Engineer: The target is Csm2, a CRISPR system Cms protein from Epsilonproteobacteria, possibly just one domain of it. The site is largely helical and mixes charged and hydrophobic side chains. The binder is an antibody Fv, with heavy (HC) and light (LC) chains numbered sequentially.

Target: MIVLNLKEDKELLNETAKEWAEKIKRTKKTQVRNFYDKVLELEEKIKKEDFDDVLPFIKMLNSKVAYAVNRRVASREFQEMIESCIKQIDTKEKFNTFKLFFEAVIGFYKGE

Starting design: VH: EVKLQESGPSLVKPSQTLSLTCSVTGDSITRRKWSWIRQFPGNRLEYMGFVKDSDRNFYNPSLKSRISITRDTSKNQYYLDLNSVTTEDTAVYYCANRWLEYWGQGTTVTVSS VL: DIELTQSPATLSVTPGNSVSISCRASQSVRYGFFNALLFWYQQKSHESPRLLIKYASMLESGIPSRFSGSGSGTDFTLSINSVETEDLAVYFCQQGYPALATFGGGTKLEIK

What are the answers based on?

Analyst: Every structure and effect is computed from a model of the interface, with nothing measured.

Engineer: What does LC F33->D do?

Analyst: Predicted binding is improved, making this the incumbent. The phenylalanine lies against target K38, E41, L42 and K64. Aspartate gives that up and sits unfavorably near E41, but LC F34 gains contact with target K64, and LC N35 with M60. The benefit may come from those neighbors settling in.

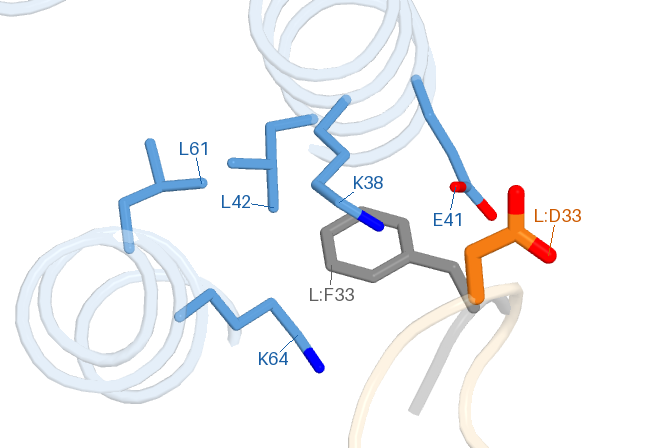
LC F33->D near target K38, E41 and K64, with the old side chain gray, the new one orange and target residues blue. The close-ups each come from a single predicted structure, whose polar contacts are dashed; only those that persist from model to model count as bonds in the text.

Engineer: And HC R98->Y / LC F34->G?

Analyst: That is expected to be a far weaker binder, and the model cannot place it reliably. It removes both the arginine's salt bridge to target D53 and a ring touching L42, F57 and M60. Either loss could be responsible.

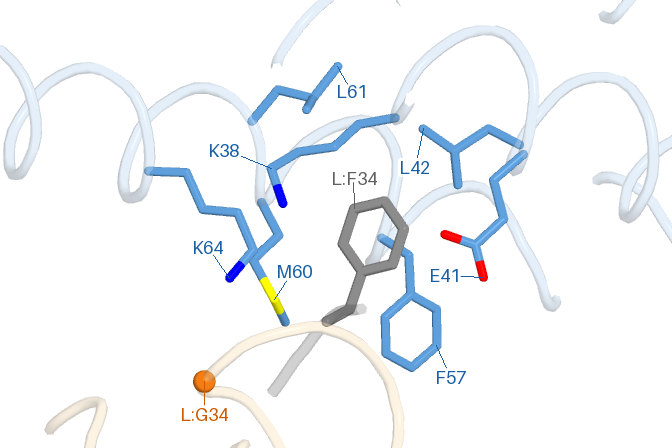
LC F34->G overlaid on the incumbent's pose, near target L42, F57 and M60.

Engineer: How does LC Y55->I fare?

Analyst: It is much less likely to bind, by the model. The tyrosine rests on target F57 and M60, and with isoleucine no dependable pose emerges. A shorter, branched side chain probably cannot cover that surface as a ring does.

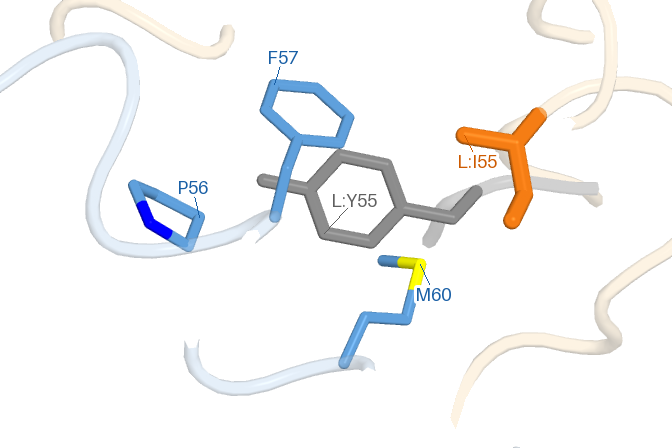
LC Y55->I beside target P56, F57 and M60.

Engineer: What about HC K52->Y?

Analyst: Predicted binding is essentially unchanged, so the incumbent stays. The lysine forms a salt bridge with target D50, while tyrosine only grazes D52. That bridge seems dispensable.

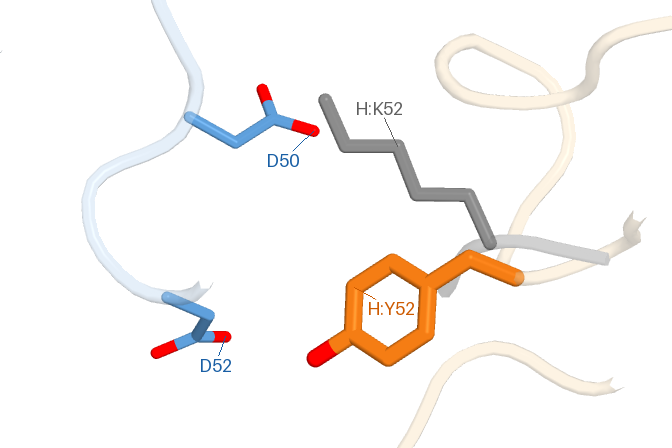
HC K52->Y beside target D50 and D52.

Engineer: And LC Y97->L?

Analyst: The replacement is expected to hurt. Tyrosine lies against target E49 and hydrogen-bonds to it, whereas leucine makes no lasting contact, presumably lacking the reach and the hydroxyl.

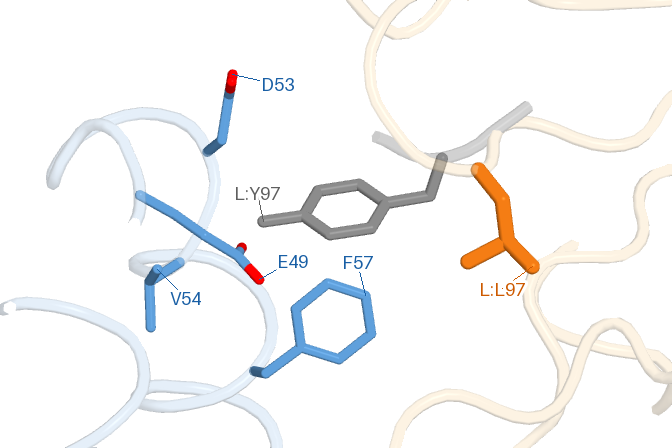
LC Y97->L near target E49 and F57.

Engineer: What happens with LC Y31->Q?

Analyst: It is about as likely to bind, by the model, and is not kept. Tyrosine touches target K45, E49 and F57, hydrogen-bonding to E49; glutamine just brushes F57. The pose shifts, however, and HC R31 and R32 reach target D90, which may compensate.

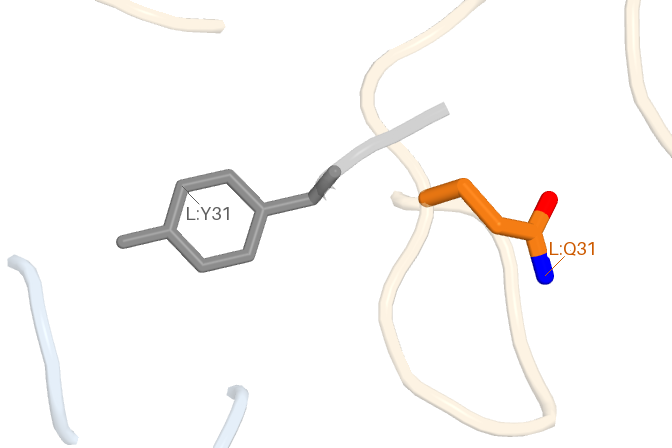
LC Y31->Q, with the old binder overlaid on the new pose and no target residue close enough to draw.

Engineer: And LC Y31->I / LC F34->L?

Analyst: Predicted binding is reduced, and the pose is uncertain. Both original rings touch target F57. Smaller aliphatic side chains may fill the space poorly, but their separate effects are unknown.

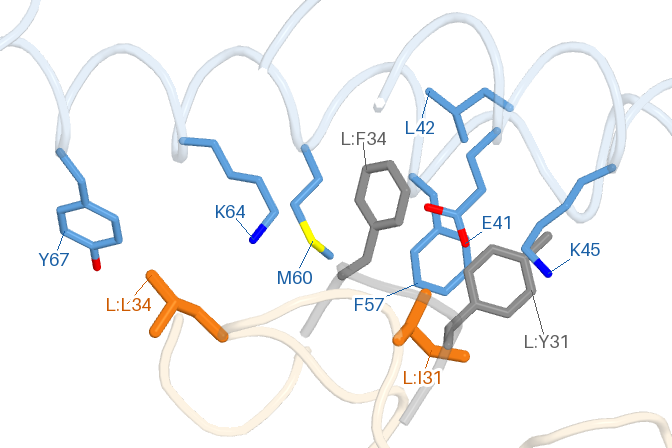
LC Y31->I / LC F34->L overlaid on the incumbent's pose, near target L42, K45 and F57.

Engineer: What does LC Y31->T give?

Analyst: A weaker binder is expected. Threonine still meets target F57 but loses K45 and E49, and LC Y55 comes off F57. HC R31 reaches target D90 here too, so that bridge alone cannot explain why glutamine is tolerated.

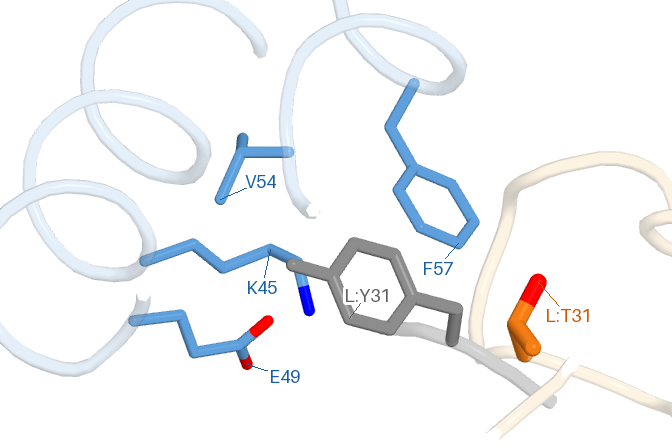
LC Y31->T near target K45, E49 and F57.

Engineer: How about LC L37->Y?

Analyst: This variant is less likely to bind, by the model. Leucine nestles against target F57, and the larger tyrosine may crowd that spot, though no trustworthy pose is available to show it.

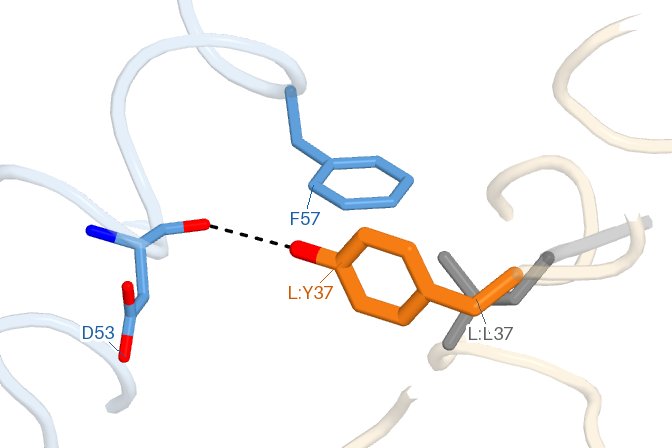
LC L37->Y near target D53 and F57.

Engineer: And LC N35->G?

Analyst: It is expected to help, and becomes the incumbent. Asparagine's contact with target M60 disappears, as does that of HC W99 with P56, so contacts do not explain the gain. Glycine might let the loop bend more comfortably.

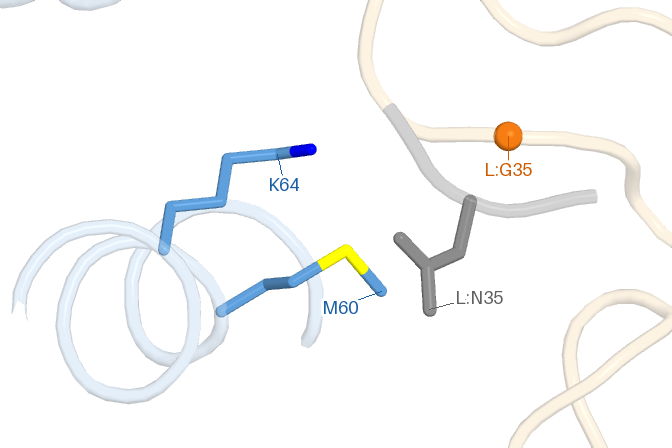
LC N35->G near target M60 and K64.

Engineer: What about LC Y31->K / LC L37->Q?

Analyst: Predicted binding is sharply reduced, with no credible pose. Two residues touching target F57 give way to a charged and a polar one, which plausibly suit its ring poorly. Neither can be singled out.

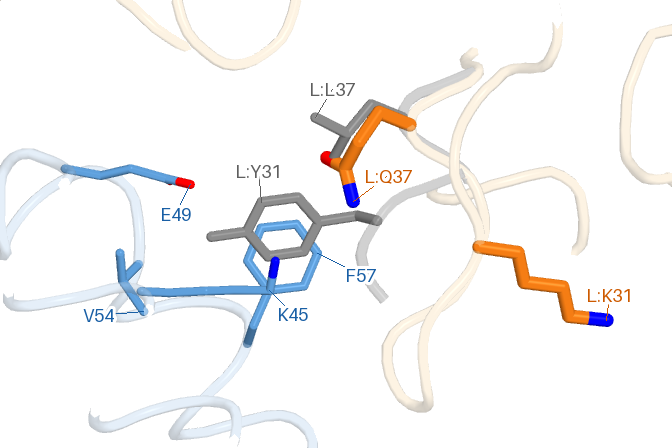
LC Y31->K / LC L37->Q overlaid on the incumbent's pose, near target K45, E49 and F57.

Engineer: And LC F34->E?

Analyst: That is expected to be a weaker binder. Glutamate bridges to target K38 and still touches F57, but loses L42 and M60 and puts negative charge near E41. The pose shifts, breaking HC salt bridges to target D50, D52 and D53. The new charge pair apparently cannot replace the ring's broad coverage.

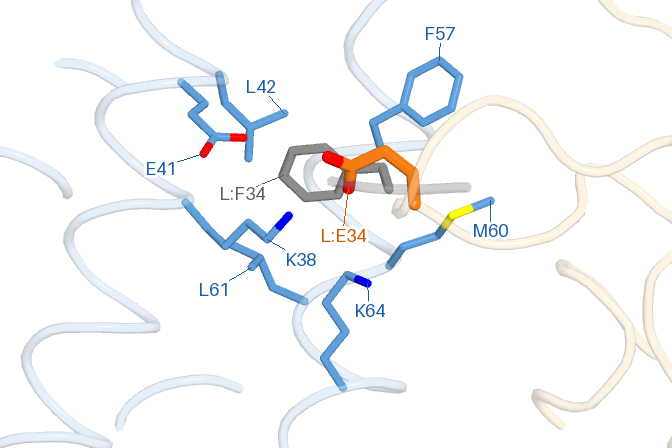
LC F34->E among target K38, E41, L42 and F57.

Engineer: How does LC G32->E / LC L37->F do?

Analyst: Together they are expected to hurt. Where glycine only skims the target, glutamate pairs with K45 but approaches the like-charged E41. Phenylalanine keeps target F57 and adds P56. Meanwhile HC K52 and R98 lose their salt bridges, and LC Y31 its hydrogen bond. Repulsion, bulk or both could be the cause.

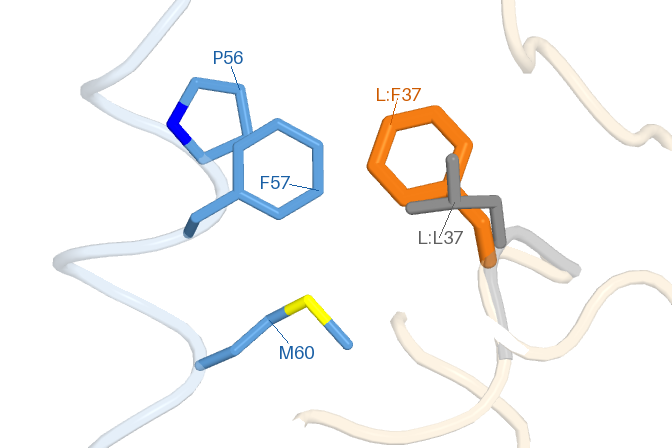
LC L37->F near target P56, F57 and M60, with the old binder overlaid on the new pose.

Engineer: And HC K52->Y / LC G32->K?

Analyst: The pair is expected to give a stronger binder, and becomes the incumbent. LC K32 forms a salt bridge with target E41, while HC Y52 trades the lysine's bridge to D52 for contact with D50. HC R31 and R32 gain bridges to target D90 and D52, though LC Y31 lets go of E49. The tyrosine replacement alone is neutral on an earlier incumbent, which hints at the new lysine, but that is never tested alone.

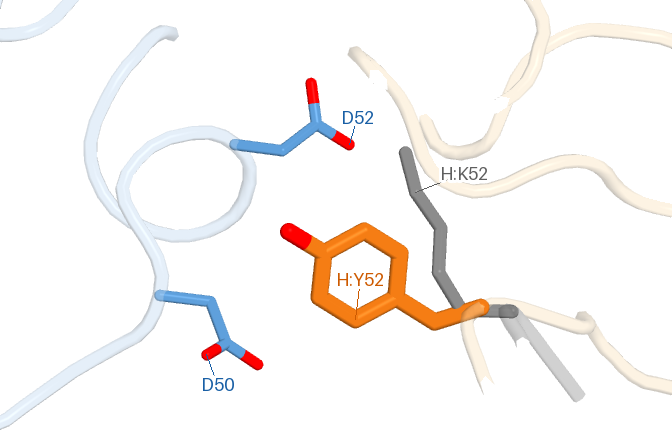
HC K52->Y beside target D50 and D52.

Engineer: What does HC K33->S do?

Analyst: Predicted binding is reduced. Serine hydrogen-bonds to target D52 but cannot make the lysine's salt bridges to D50 and D53, and HC R32 also loses its bridge to D52. This acidic patch appears to favor a long, positive side chain here.

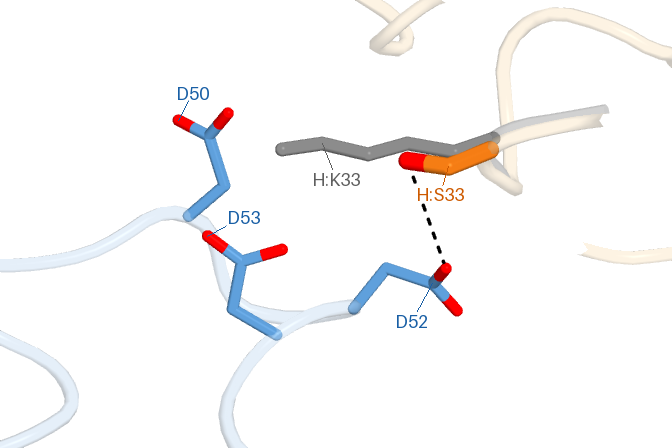
HC K33->S near target D50, D52 and D53.

Engineer: And LC Y31->S?

Analyst: By the model, it is far less likely to bind. Serine still touches target F57 but loses the tyrosine's contact and hydrogen bond with K45. LC F34 gains contacts, yet LC K32 and D33 lose their bridges to target E41 and K38, suggesting that the tyrosine helps position the loop.

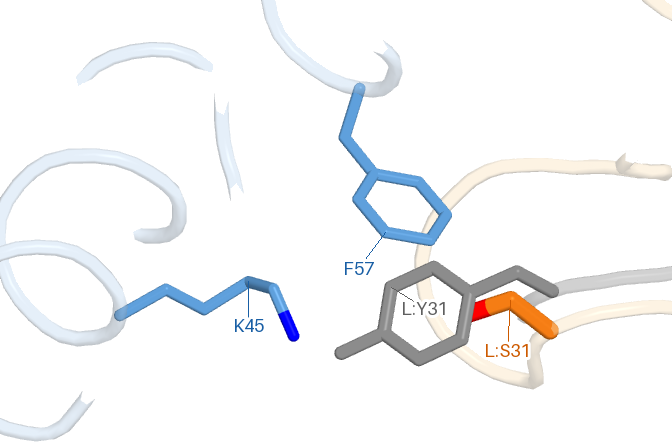
LC Y31->S near target K45 and F57.

Engineer: Which design is best overall?

Analyst: The one carrying HC K52->Y / LC G32->K / LC F33->D / LC N35->G. It has a confident modelled interface and is expected to be a far stronger binder than the starting design.

Final design: VH: EVKLQESGPSLVKPSQTLSLTCSVTGDSITRRKWSWIRQFPGNRLEYMGFVYDSDRNFYNPSLKSRISITRDTSKNQYYLDLNSVTTEDTAVYYCANRWLEYWGQGTTVTVSS VL: DIELTQSPATLSVTPGNSVSISCRASQSVRYKDFGALLFWYQQKSHESPRLLIKYASMLESGIPSRFSGSGSGTDFTLSINSVETEDLAVYFCQQGYPALATFGGGTKLEIK

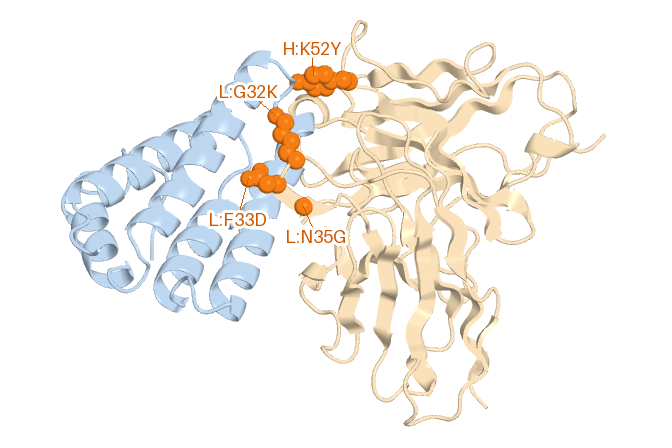
The final complex, with the target pale blue, the binder pale orange and changed side chains as orange spheres.

Engineer: So what does this target want from a binder?

Analyst: The predictions favor positive HC side chains facing its aspartates: R31 at D90, R32 at D52, K33 at D50 and D53, and R56 at D50. Around target P56, F57 and M60, they favor ring and hydrophobic contacts from LC Y31, L37, Y55 and Y97 and HC W99, with LC F34 covering target L42. Nearby, LC K32 and D33 complement target E41 and K38, and glycine suits LC position 35.

They disfavor removing the charge at HC K33, putting a ring at LC L37, or giving up the LC rings at 31, 34, 55 and 97. The only tolerated exception, LC Y31->Q, comes with a shifted pose.